Minibinder mutations against an IrrE N-terminal-like domain

The starting design was a 67-residue minibinder whose helices and strands lay against an IrrE N-terminal-like domain-containing protein. All structures and binding outcomes here came from prediction, and none was measured.

Target: MKTHHWHPWRTLAIQYPHIAVSCDHVLPRGVAGLIKGNTIWLCKSLTQAERRSTLTHELIHVDRGIAPVVHRAREEHYVDVLAAQRLIPLSALLHGLQWTNDDYKLAEELWTDVHTVRVRRQNLTQVERAWLADRVEDPERP

Starting design: MRPFRTRRARRRLRRFIRQIRRELAEIGIEVVKAEVLDPDEPGLFIDLPGGAYIFLTAEIVEEAIAQ

Backbone model:
Amino acid sequence: MKTHHWHPWRTLAIQYPHIAVSCDHVLPRGVAGLIKGNTIWLCKSLTQAERRSTLTHELIHVDRGIAPVVHRAREEHYVDVLAAQRLIPLSALLHGLQWTNDDYKLAEELWTDVHTVRVRRQNLTQVERAWLADRVEDPERP
Amino acid sequence: MRPFRTRRARRRLRRFIRQIRRELAEIGIEVVKAEVLDPDEPGLFIDLPGGAYIFLTAEIVEEAIAQ
């Protein structure tokens, strides 16, 4: 099943119509996006898949609000995990893993970026790991 | 314990932060401050007005200053 269930551009338009998105500027090295006030900046150099992934991350920050300073590192990690779960449902990950174990090829197949793929794979719950192991490593499965 | 503890690495980190501040200023975004949070696995937080921030992982920062 190749249906993408998460549509960050639609979510933005429906739930946050007051937020503007700018893709007109290259951001500093290493900065894919940021949110300040009612504007989300997405780096001009991003591919469409990277824009989708970066917008998802920023929208989760909008939804969650501002974290206390002492917890910012923890919050960034948690937002990354939530974004990766939103961008890569477990069934979509299964379908990709049946083709390849390469993170770059998975990112292309899943219409996201390598960072998101890595975060998803590195933060599977125990239940999710068991579910995947049961289905991916079956030698009778192609 | 080497990546950010040498005088060269600290100078390169300071230069990287100055470049970020300059580039954000060009699009009207003021940097309040930029700090490394954890000396053992340092990421970089760039504080913006109103409680906003940018976080760069240690991996990204190390790549940016390694050249």

The binder's first helix rested on target P28 through I20, E23 and L24, while its I27 and I29 met target H25, L34, K36 and W41. Binder I54, L56, I60 and A64 covered the target's R29–V31 loop and L34. Binder F45, D47, Y53 and F55 faced a target helix carrying R72, A73 and E76. Each design was compared with the template, the best design up to then. All mutations were in the binder.

L24Y with P49A was expected to hurt. Y24 kept the contact with target P28 and hydrogen-bonded to its backbone, but A49 only grazed target K36. The first helix gained contacts with target R29, while binder I20 left target P28 and binder L56 left target G30 and V31. The bulkier tyrosine may have shifted the fit.

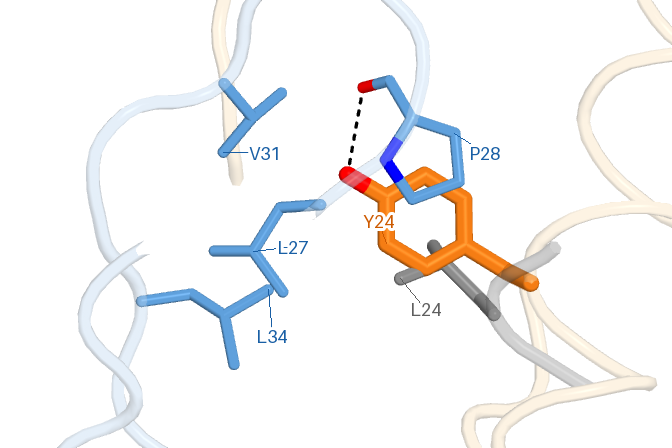
L24Y beside target P28, V31 and L34, with the old side chain gray, the new one orange and target residues blue. Dashes in these pictures mark polar contacts in a single prediction; the text goes by what most predictions agree on, which may be fewer bonds.

L24A with Y53Q was expected to be a much weaker binder, and could not be placed reliably. Alanine offered less surface to target P28, and glutamine lacked the ring that had lain against target R72 and E76. Either loss could have been responsible.

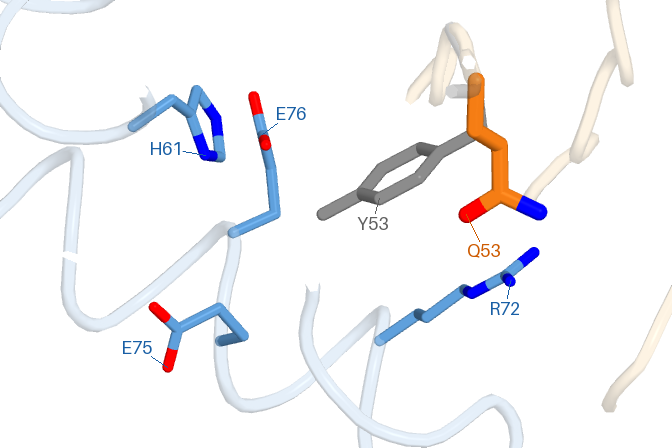
Y53Q with target H61, R72, E75 and E76.

L24F and I54D together were expected to hurt badly. No dependable complex emerged. Aspartate put a charge where isoleucine had touched target V31 and L34, a plausible cost on so nonpolar a patch, though the larger ring by target P28 may also have mattered.

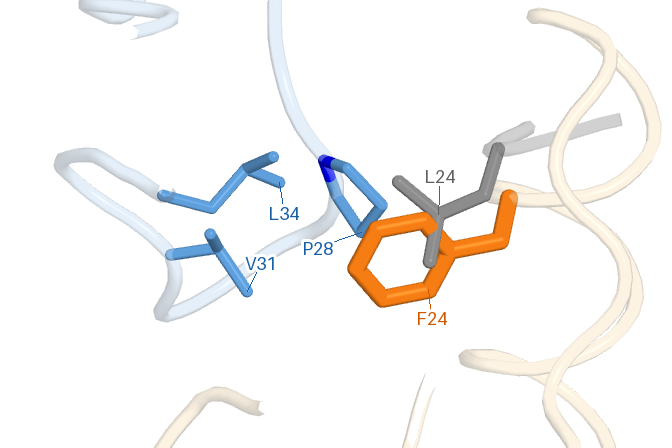
L24F with target P28, V31 and L34.

For A52D with L56K, the expectation was a far weaker binder. Its position on the target was uncertain. A52 had skimmed target I35, K36 and R72, and L56 had covered target G30 and V31. Both replacements were charged and may have been hard to bury.

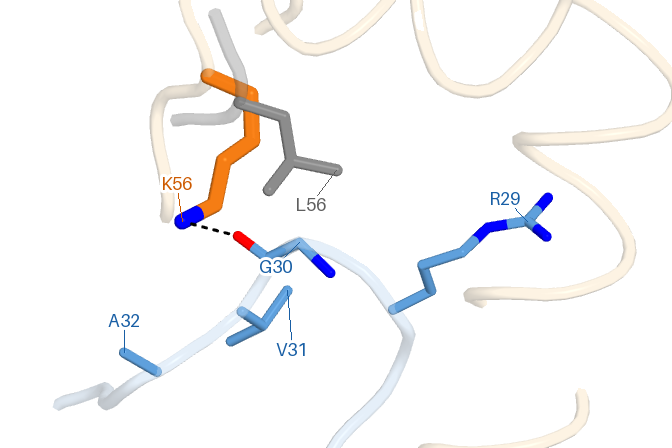
L56K with target R29 through A32.

Combining I20V, E23L and F55L was expected to hurt greatly. The model found no convincing arrangement, so the cause stayed unclear. The mutations altered the helix face on target P28 and removed the ring beside target E76.

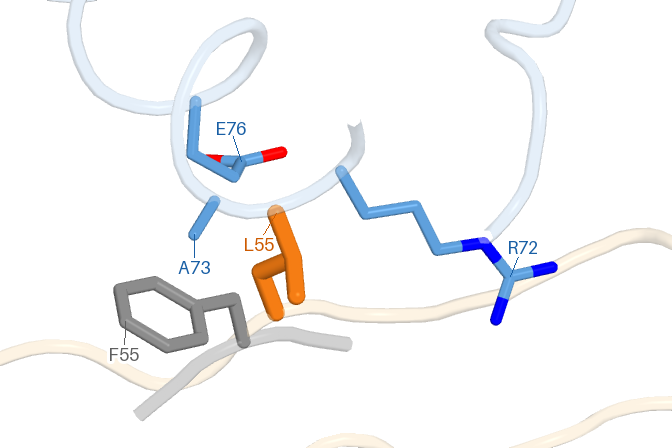
F55L laid onto the earlier design's pose, with target R72, A73 and E76.

The design with L24F, D47N and A52G was expected to be much weaker. F24 reached target V31 and L34 as well as P28, and G52 brushed target I66. Neutral N47 made a hydrogen bond to target R72 in place of the salt bridge, and binder Y53 lost its hydrogen bond to target E76. These polar losses may have outweighed the added nonpolar contact.

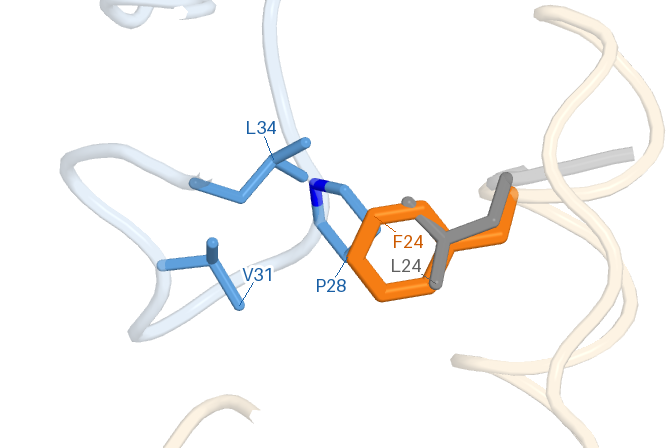
L24F with target P28, V31 and L34.

G43D, A64V and Q67E were expected to help, and this design became the template. E67 formed a salt bridge with target R29, where glutamine had made no lasting contact. V64 stayed against that arginine, binder F16 joined it, and D43 grazed target A73. Surrounding R29 with an acid and nonpolar side chains probably suited its charged tip and long stem.

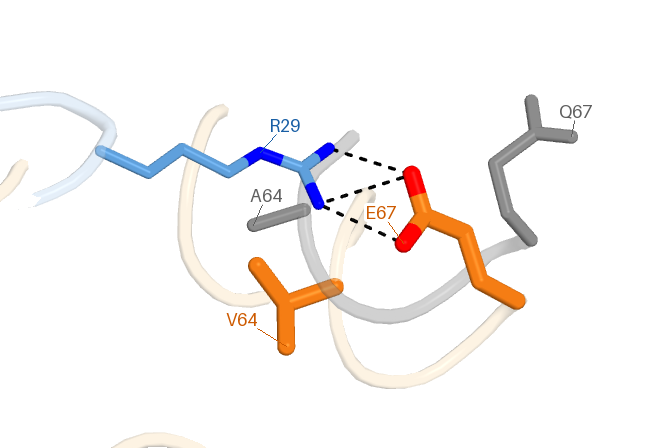
A64V and Q67E with target R29.

I54Y with E63W was expected to give a far weaker binder. It had no trustworthy placement. Tryptophan removed a salt bridge that the template's E63 made with target R29, and tyrosine may have been too large for isoleucine's place against target V31 and L34.

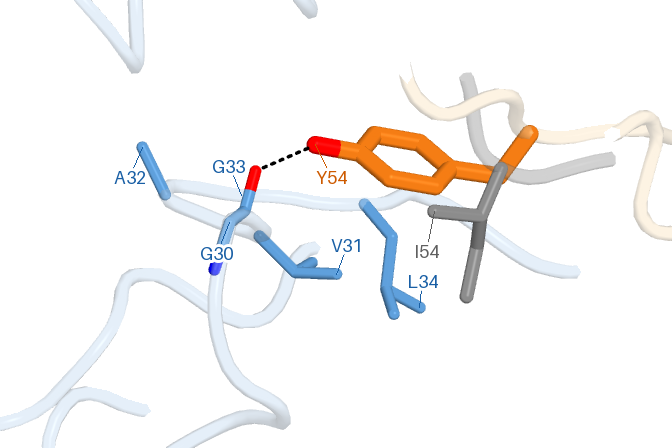
I54Y with target G30 through L34.

The set I20E, L48T and P49A was expected to hurt. E20 still touched target P28, but positions 48 and 49 both let go of target K36. Binder I29 also left target W41, and binder V64 left target R29. New contacts, from the backbone of binder G28 to target K36 and from binder L37 to target V69, apparently did not compensate.

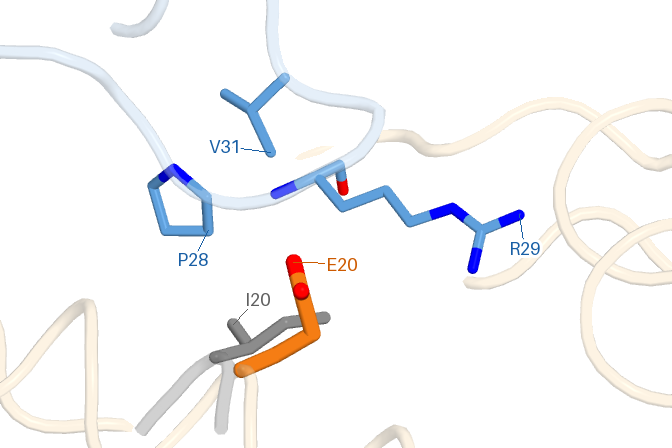
I20E with target P28, R29 and V31.

L37P with A52G was expected to be a stronger binder and replaced the template. The contacts did not explain why. Position 37 had no stable contact in either this design or the preceding template, G52 traded alanine's contact with target K36 for faint ones with target I66 and R72, and binder P49 left K36.

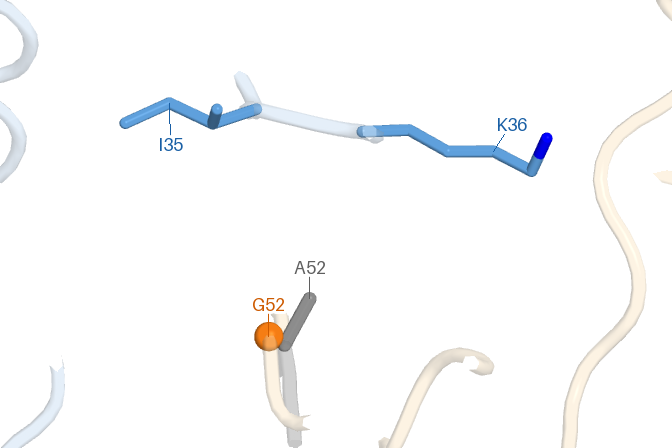
A52G with target I35 and K36.

I20Q, I27H and E67R were expected to hurt severely. The binder could not be positioned with confidence. Polar residues replaced the isoleucines on target P28 and on target H25 and W41, while arginine replaced an acidic partner of target R29 and may have repelled it.

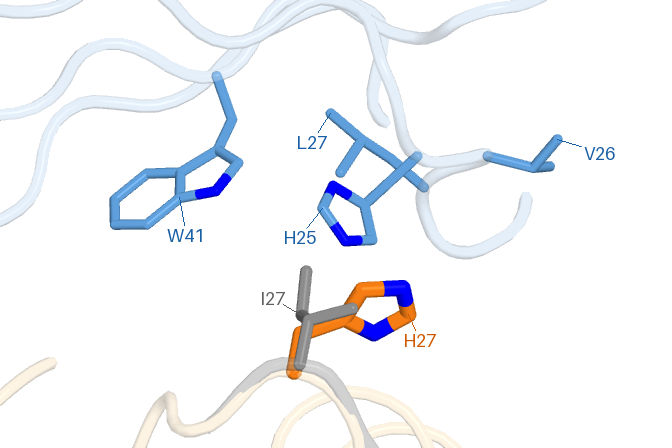
I27H with target H25, V26, L27 and W41.

With R5S, E23D and D47E, the design was expected to be far weaker. Position 5 stayed out of contact and D23 still met target P28, but E47 lost the salt bridge to target R72, suggesting that the acid's length mattered. Binder F55 gained target A73, whereas binder F16, I29 and Y53 no longer rested against target R29, L34 and E76, respectively.

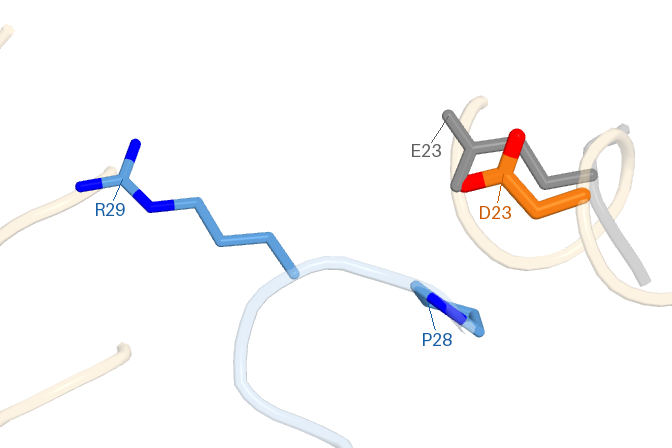
E23D with target P28 and R29.

Y53E, I54V and L56M together were expected to hurt a great deal. E53 formed a salt bridge with target R72 but sat close to target E76, where repulsion probably replaced tyrosine's hydrogen bond. The smaller V54 kept target V31 and L34, while M56 kept target G30 and lost V31.

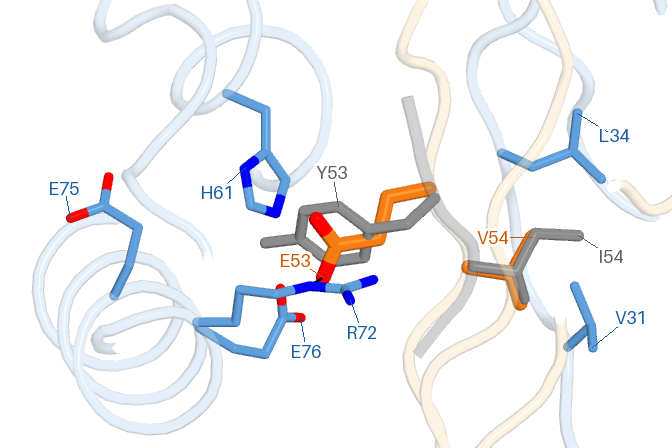
Y53E and I54V with target V31, L34, H61, R72, E75 and E76.

R2S, I20A and I60F were expected to help, and all were carried into the template. F60 spanned target R29 and G30, where isoleucine had reached only G30. A20 still touched target P28, and position 2 remained out of contact. A flat ring may have suited the exposed glycine and arginine stem, though its effect was not isolated. Binder L56 lost target V31, and binder E63 lost its salt bridge to R29.

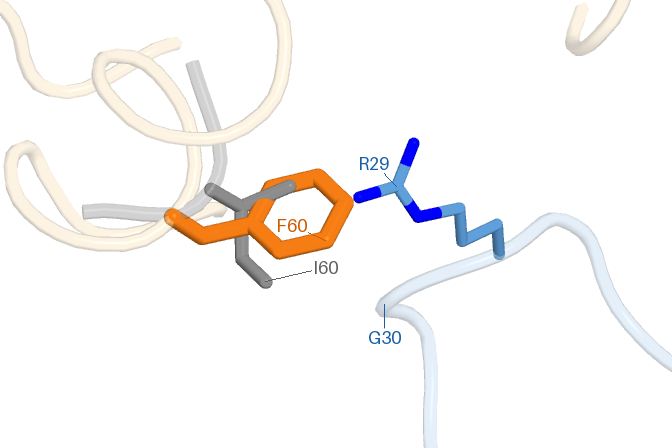
I60F with target R29 and G30.

F55Y with E62R was expected to make little difference, so the template stayed. Y55 lay against target E76 as phenylalanine had, position 62 made no lasting contact, and binder L48 picked up target L34. The added hydroxyl seemed to be tolerated.

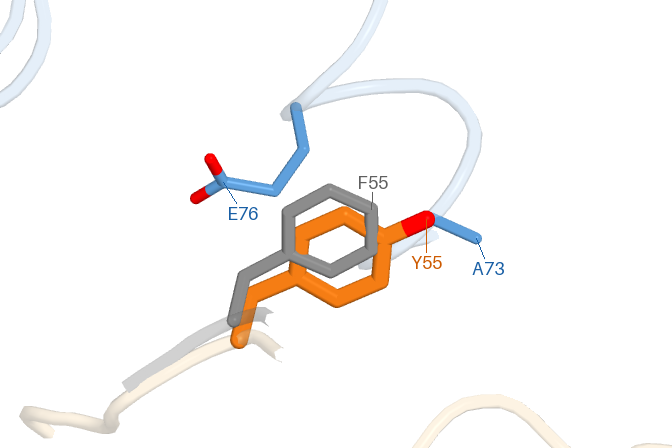
F55Y with target A73 and E76.

E23D, F55Y and L56F were expected to yield a weaker binder. D23 and Y55 kept target P28 and E76, and F56 added target V31 to its contact with G30, so the contacts offered no clear reason. The earlier neutral result with F55Y cast more suspicion on the other mutations.

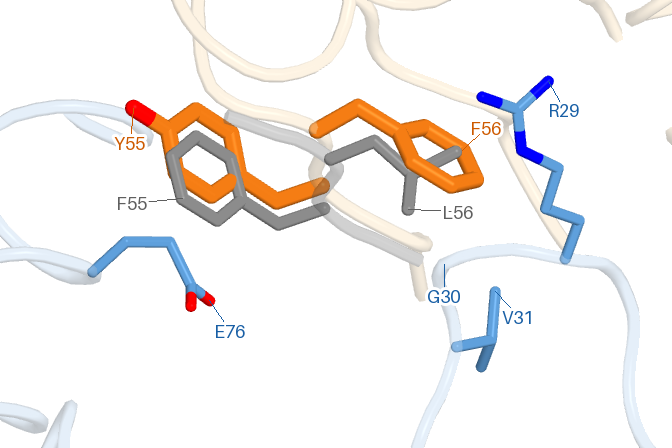
L56F and F55Y with target R29, G30, V31 and E76.

L24F, I29R and E67T were expected to hurt heavily. No reliable complex was predicted. Arginine brought a positive charge to isoleucine's site among target L34, K36 and W41, threonine could not keep the salt bridge to target R29, and phenylalanine added bulk by target P28. Any of these could have contributed.

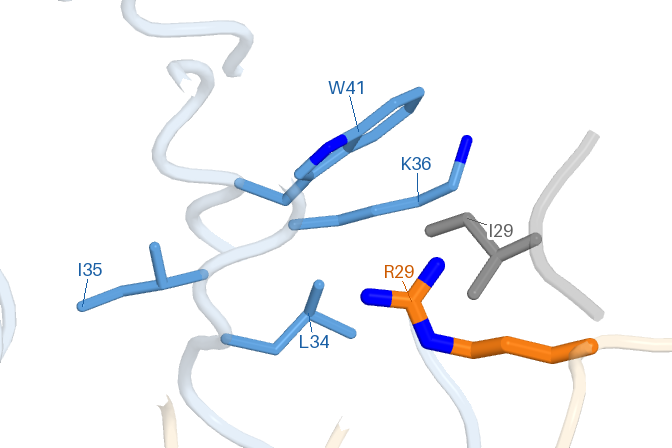
I29R laid onto the earlier design's pose, with target L34, I35, K36 and W41.

The best design overall carried R2S, I20A, L37P, G43D, A52G, I60F, A64V and Q67E. It was expected to be a much stronger binder than the start, and its interface was predicted with confidence.

Final design: MSPFRTRRARRRLRRFIRQARRELAEIGIEVVKAEVPDPDEPDLFIDLPGGGYIFLTAEFVEEVIAE

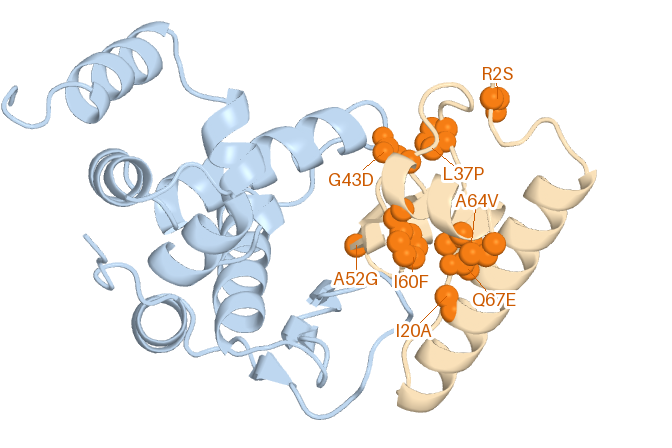
The whole final complex, with the target pale blue, the binder pale orange and side chains that differ from the start as orange spheres.

The predictions favored moderately sized nonpolar side chains along the target's loop and strands: binder L24 on P28, I27 on H25 and W41, I29 among L34, K36 and W41, I54 on V31 and L34, and L56 on G30. Alanine sufficed at binder position 20, with E23 retained nearby. Around target R29, they favored a ring at binder position 60 and an acid at 67. On the target helix, they favored binder F45 against R72 and A73, D47 paired with R72, Y53 hydrogen-bonded to E76, and phenylalanine or tyrosine at 55.

The predictions disfavored designs with charges or larger rings at binder positions 54 and 56, polar residues at 27 or 29, any tested replacement of L24 or D47, an acid at 53 beside target E76, or loss of the acid at 67. Because mutations always came in groups, these preferences were inferences about each position.